User: The target is ribosomal large subunit pseudouridine synthase C, from Gammaproteobacteria.

Target sequence: MKTETPTVKMVAIAADEAGQRIDNFLRTQLKGVPKSMIYRILRKGEVRVNKKRVKPEYKLEAGDEVRIPPVRVAERGRRGGIAAPAESGRAL

Starting minibinder sequence: PPPSFEEILRRSRRARFVANIIADRIRAYRGAGREERAELRRRLDRSLRAAAEFFRPYADYSPAELERLVAEYGRRQ

In silico complex, binder last:
């Protein structure tokens, strides 16, 4: 099974999805993404609603066009698993 | 036979929710001062297109038809 490469997602807000906060909406759209990442992409302006940045409490409107940036879900591989500097040391 | 707009709203809570949202936007547009009208019209038009998509399983309403139907619904509420 292949994992998908993250790409930009464009989501048109259905009329019956109006009224919810964008931060809650993003949490349902970006499963497995930490909350801190969701707030970071909002704060940095990487999420766009009708081409403008918005605050996390922005309430979606029917027909809003939401641009969701590519977000990578962390693979297992732990931080401890990258300890292989011996190879780098030799290359010098 | 396709149901009437009133019947759709009787049968679907989600359709009533959508109609109420659009009705609120129509009222906001109609009550707007000159400085706000163009922006509120753009937001209403965007919402009407989304509403037309929501209603498509029931009927092929245009945004203009929905505006009239929802405006009438909103006056009766």

Model: Every structure and binding outcome here is computed, and none is measured.

User: The first trial makes Ile21Tyr and Gly74Ala in the binder. Ile21, on helix 2, only grazes target Ala18, and Gly74, on helix 4, has no steady contact. What is the expected binding outcome?

Model: Probably much improved binding, so this becomes the template, the best design so far. Tyr21 packs against target Ala18, Glu61 and Ala62 and hydrogen-bonds to the Ala62 backbone, while Ala74 makes no steady contact. Binder Arg25 loses its salt bridge to target Glu61, and binder Arg46 leaves target Asn50. Tyrosine's reach and hydroxyl plausibly suit these loops, though the two substitutions are not tested separately.

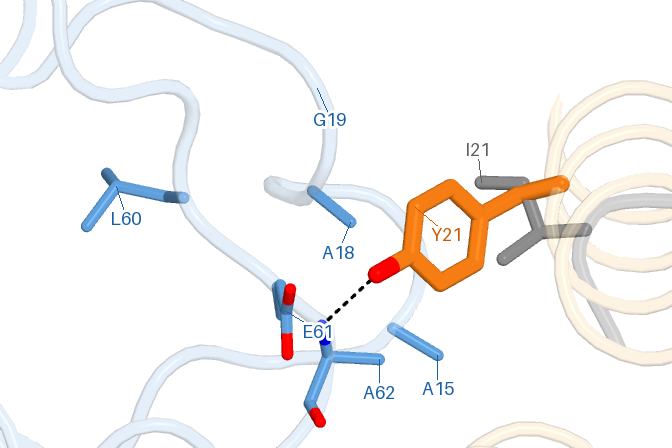
Ile21Tyr near target Ala18, Glu61 and Ala62, with the old side chain gray, the new one orange and target residues blue. These views use one predicted model apiece and draw its polar contacts as dashes; some don't hold up in repeat predictions, and the text doesn't count them.

User: Binder Ala50, on helix 3, rests against target Ala62. After Ala50Asp, does the binder bind more or less avidly?

Model: Far less avidly, the prediction suggests, so Ala50 stays. No reliable bound arrangement emerges. A carboxylate probably fits poorly in a close nonpolar contact, especially near the target's acidic Asp64.

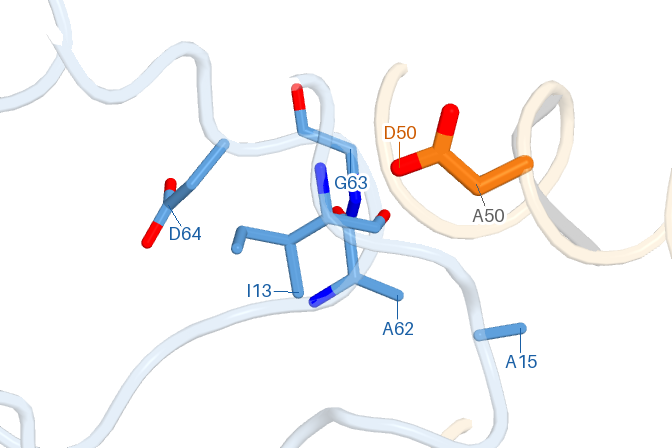
Ala50Asp overlaid on the template's pose, near target Ala62, Gly63 and Asp64.

User: Binder Phe17 packs against target Asp16 and Ala18, and binder Arg43 forms a salt bridge with target Glu61. Is Phe17Tyr with Arg43Leu a help, a hindrance or neither?

Model: A major hindrance in the prediction, and neither is kept. Tyr17 retains the packing and adds a hydrogen bond to the target's Ala18 backbone. Leu43 touches target Glu61 without a salt bridge, binder Arg46 picks one up there, and binder Ser47 loses its hold on target Ala62. Those losses may outweigh the new bond, but neither substitution can be blamed alone.

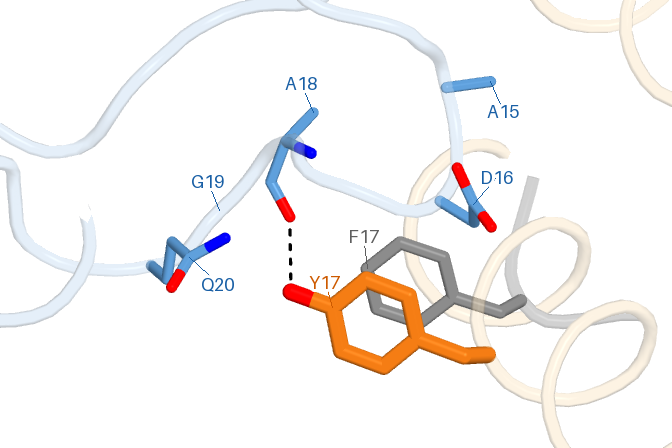
Phe17Tyr near target Asp16 and Ala18.

User: What is the expected outcome of Arg43Lys, at the binder residue that pairs with target Glu61?

Model: Probably much diminished binding, so Arg43 remains. Lys43 still pairs with target Glu61, as binder Arg25 now does, but binder Arg46 loses a salt bridge to target Asp64 and binder Ser47 stops packing on target Ala62. Charge alone seems insufficient; arginine's longer reach and broad tip may help position helix 3.

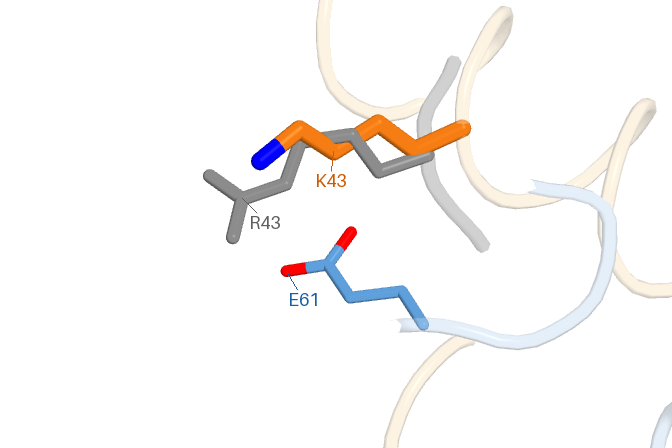
Arg43Lys beside target Glu61.

User: Binder Phe54, on helix 3, lies against target Asp16. Is binding more or less avid after Phe54Ile?

Model: Much less avid, by prediction, and the template stands. Ile54 still touches target Asp16, but binder Arg46 loses its bridge to target Asp64. A smaller, branched side chain may support the interface less well than a flat ring.

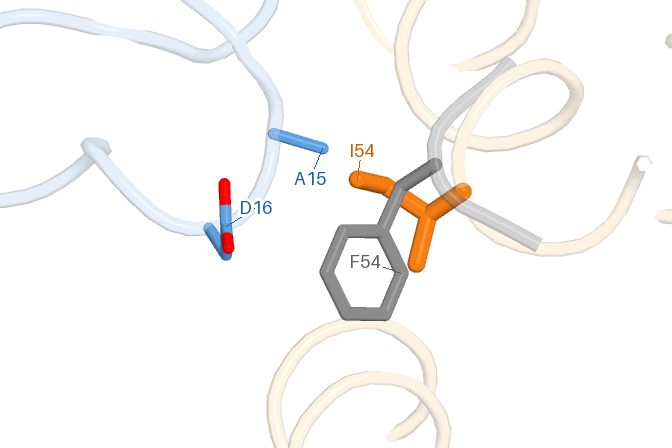
Phe54Ile near target Ala15 and Asp16.

User: Binder Arg14 just brushes target Asp16, while binder Arg46 packs on target Gly63 and pairs with Asp64. What is your verdict on Arg14Ala with Arg46Leu?

Model: A severe predicted hindrance, so both are dropped. The binder has no dependable placement. Removing two positive charges facing an acidic patch is a plausible cause, though their shares are unknown.

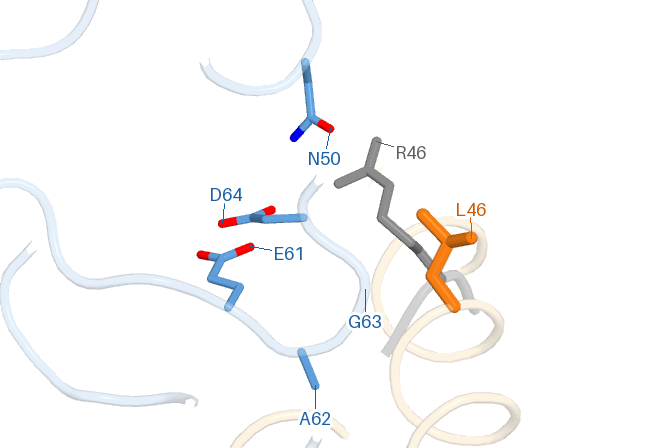
Arg46Leu near target Asn50, Gly63 and Asp64.

User: Binder Ser47, on helix 3, packs against target Ala62 and hydrogen-bonds to its backbone. What should we expect from Ser47Asn?

Model: Probably improved binding, and Asn47 joins the template. It keeps the hydrogen bond without the packing, and binder Arg25 regains its salt bridge to target Glu61. The slightly longer amide may reach the backbone at a spacing that suits neighboring contacts.

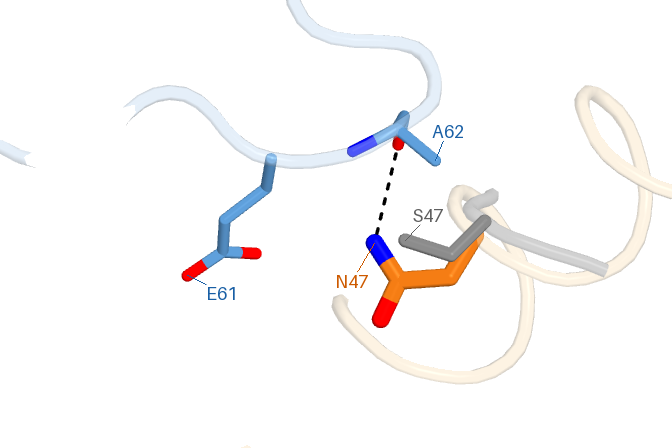
Ser47Asn beside target Glu61 and Ala62.

User: Binder Tyr21 now packs on target Ala18 and Ala62 and bonds to the latter's backbone, while binder Arg46 lies against target Asn50 and Gly63. Do Tyr21Phe and Arg46Tyr make binding more or less avid?

Model: Far less avid, according to the model, and neither carries forward. No convincing complex forms. The pair removes a hydrogen-bonding hydroxyl and a positive charge, and either loss could matter.

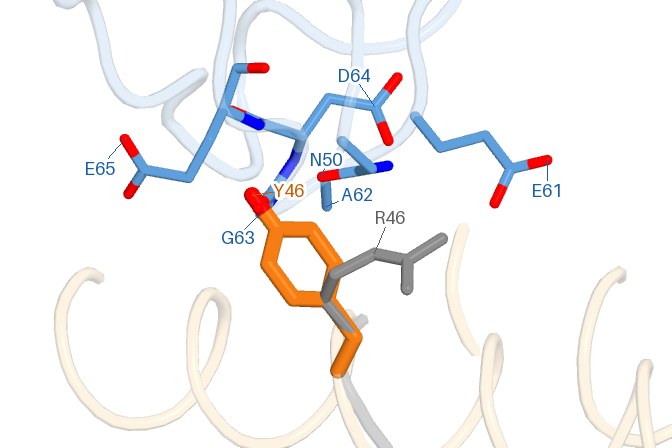
Arg46Tyr overlaid on the template's pose, near target Asn50, Gly63 and Asp64.

User: Binder Arg25 pairs with target Glu61, and binder Arg46 contacts target Asn50 and Gly63. Do Arg25Phe and Arg46Met help or hinder?

Model: They are predicted to hinder greatly, so both arginines stay. The binder's position becomes uncertain. Nonpolar side chains probably serve this acidic region poorly, although the trial cannot separate the two.

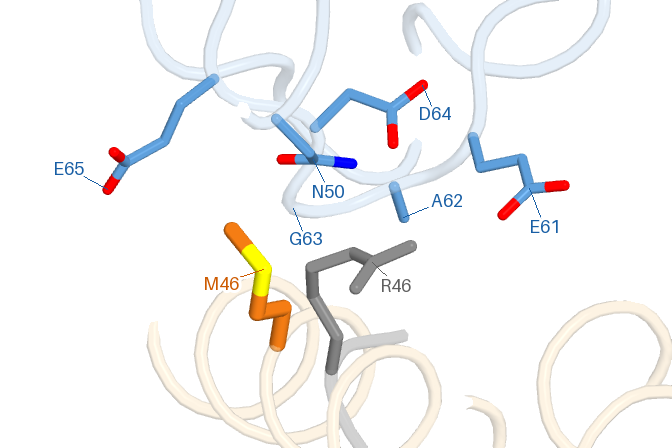
Arg46Met near target Asn50, Gly63 and Asp64.

User: Binder Asn47 bonds to the backbone of target Ala62, and binder Ala50 packs against that same residue. What is the expected outcome of Asn47Arg with Ala50Ile?

Model: Probably far weaker binding, leaving the template unchanged. No trustworthy pose is found. Both side chains grow where helix 3 approaches the target closely, so crowding by either is possible.

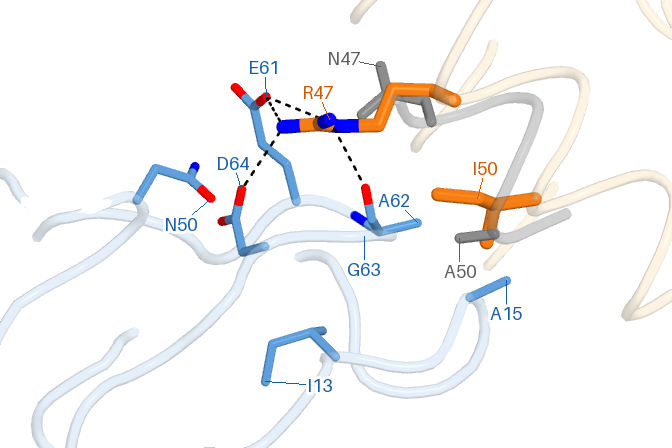
Asn47Arg and Ala50Ile near target Glu61, Ala62 and Gly63.

User: Binder Asp45, on helix 3, has no lasting target contact. After Asp45Glu, is binding more or less avid?

Model: Apparently neither; predicted binding is about the same, and Asp45 stays. Glu45 makes no steady contact either, so keeping the charge while adding a little length seems immaterial.

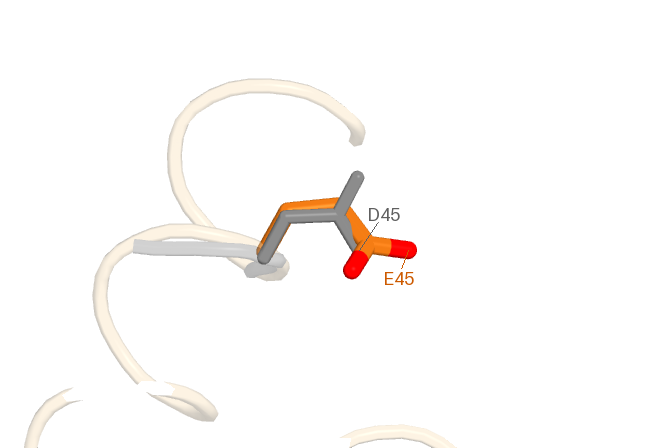
Asp45Glu, with no target residue close enough to draw.

User: What is your verdict on Asn47Arg alone, replacing the amide that bonds to the target's Ala62 backbone?

Model: A large computed hindrance, so Asn47 is retained. The binder again lacks a reliable pose, showing that this substitution does harm without Ala50Ile. Serine and asparagine both fit here, which suggests a need for a short hydrogen-bonding side chain, even with target Glu61 nearby.

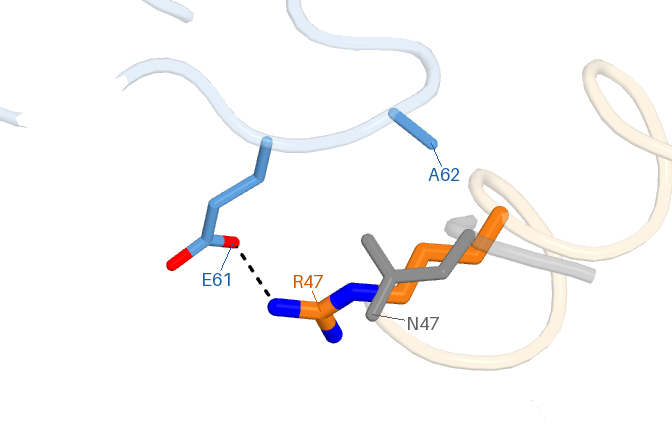
Asn47Arg beside target Glu61 and Ala62.

User: In this template, binder Arg14 forms a salt bridge with target Asp16, and binder Ala51 lightly touches target Ala15. What is expected of Arg14Met with Ala51Gly?

Model: Probably diminished binding, so neither is adopted. Met14 packs against target Asp16 without pairing charges, and Gly51 still only skims target Ala15. The lost salt bridge could be responsible, as could glycine's tendency to loosen a helix.

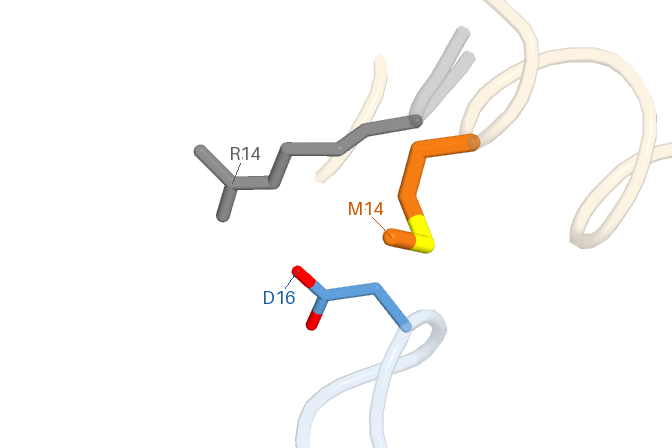
Arg14Met beside target Asp16.

User: Binder Tyr73, on helix 4, makes no consistent target contact. Does Tyr73Trp make binding more or less avid?

Model: Neither, in the prediction, so the template keeps Tyr73. Trp73 also stays clear of the target, presumably leaving its larger ring nothing to grip.

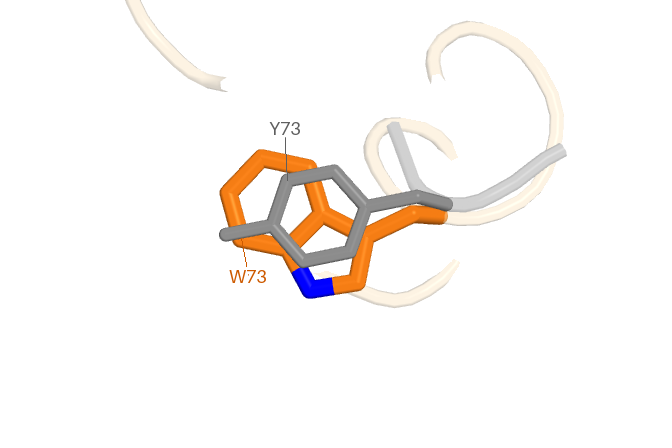
Tyr73Trp, with no target residue near enough to show.

User: Is Arg14Lys, at the binder's salt bridge to target Asp16, a help, a hindrance or neither?

Model: Neither, really: modelled binding is about level, and Arg14 stays. Lys14 preserves the salt bridge. Unlike binder position 43, this site seems content with either positive side chain.

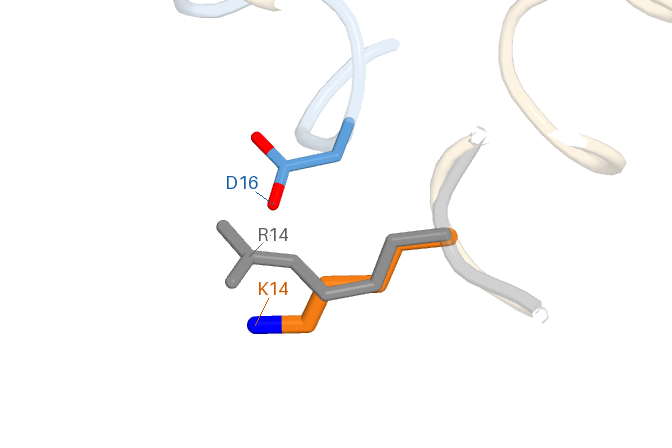
Arg14Lys beside target Asp16.

User: What is the expected outcome of Arg46Val alone, where the binder's arginine packs on target Asn50 and Gly63?

Model: Probably greatly diminished binding, and it is discarded. No credible complex emerges, as in the paired trials with leucine, tyrosine and methionine here. All four lack arginine's charge, so a long, positive side chain near target Glu61 and Asp64 appears important.

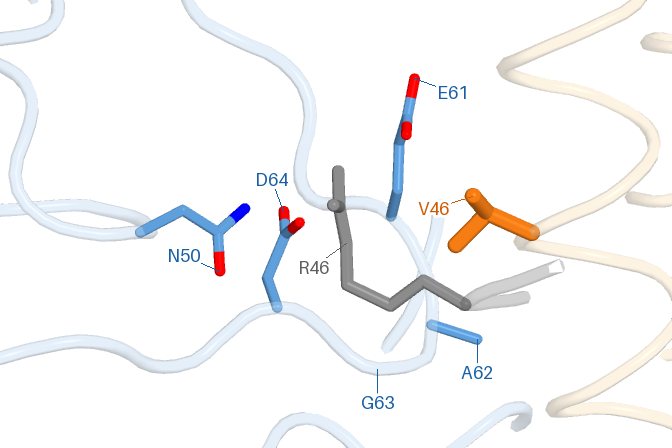
Arg46Val near target Asn50, Glu61, Gly63 and Asp64.

User: Binder Arg14 pairs with target Asp16, while binder Tyr21 contacts target Ala18 and Ala62, including the backbone bond. Is binding more or less avid after Arg14Phe with Tyr21Ala?

Model: Much less avid, the model indicates, so the template holds. Neither new residue keeps a steady target contact. Binder Val18 also loses target Asp16, although binder Arg25 gains packing on target Glu61. Helix 2 probably suffers from losing two anchors, whose separate contributions remain unclear.

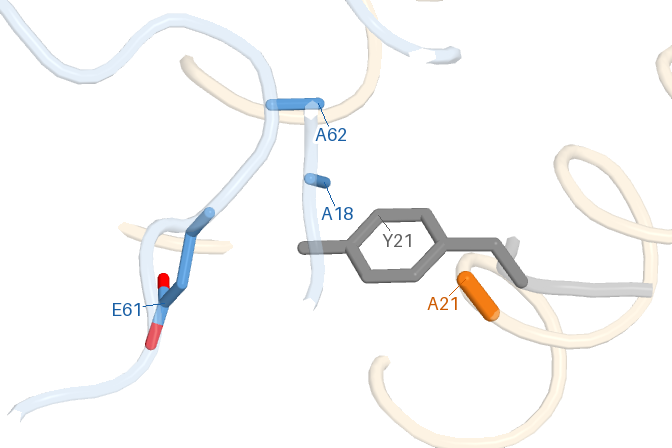
Tyr21Ala near target Ala18, Glu61 and Ala62.

User: Binder Ala50 sits against target Ala62. What is your verdict on Ala50Tyr?

Model: A strong predicted hindrance, so Ala50 remains. Tyr50 reaches target Ala62 and Gly63, but binder Tyr21 loses its packing and hydrogen bond with Ala62, and binder Arg25 loses its bridge to target Glu61. Every replacement tried here is larger than alanine, suggesting that extra bulk displaces better contacts.

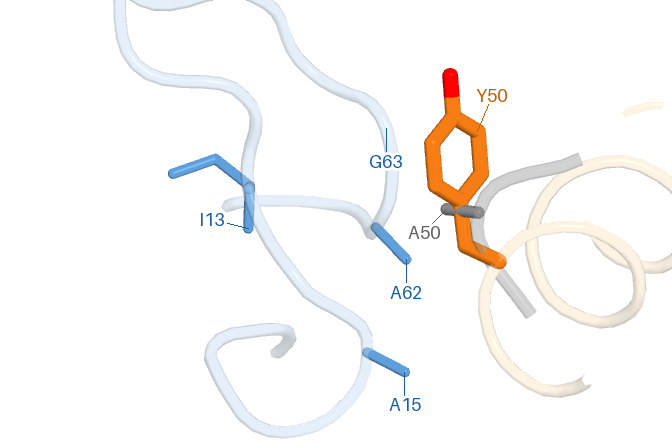
Ala50Tyr near target Ala15, Ala62 and Gly63.

User: Which design is best overall?

Model: The template carrying Ile21Tyr, Ser47Asn and Gly74Ala. It has a confidently modelled interface and is predicted to bind far better than the starting design.

Final sequence: PPPSFEEILRRSRRARFVANYIADRIRAYRGAGREERAELRRRLDRNLRAAAEFFRPYADYSPAELERLVAEYARRQ

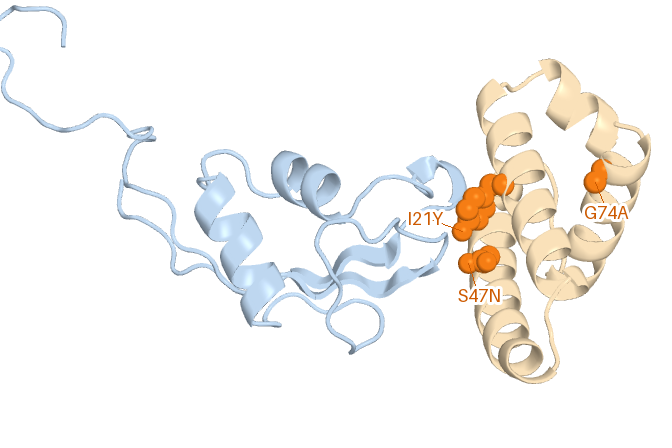
The final complex, with the target pale blue, the binder pale orange and side chains that differ from the start as orange spheres.

User: What does this target want from a binder?

Model: The predictions favor helices 2 and 3 gripping the target's Ala62 loop and its Ala15 to Ala18 stretch. On the binder, Tyr21 and a short polar residue at 47, preferably asparagine, hydrogen-bond to the target's Ala62 backbone, while a small Ala50 allows a close approach. Binder Phe17, Val18 and Phe54 pack around target Asp16, with the ring preferred to isoleucine at 54.

Positive charge complements the acidic surface: arginine or lysine at binder position 14 for target Asp16, arginines at 25 and 43 for target Glu61, and arginine at 46 against target Asn50 and Gly63. The evidence for Tyr21, Phe17 and Arg25 comes from paired substitutions and contacts, and Val18 is untested.

The predictions argue against bulk at binder positions 47 and 50, an acid at 50, uncharged residues at 46, and even lysine at 43. Conservative changes away from the interface, at 45 and 73, bring no predicted gain.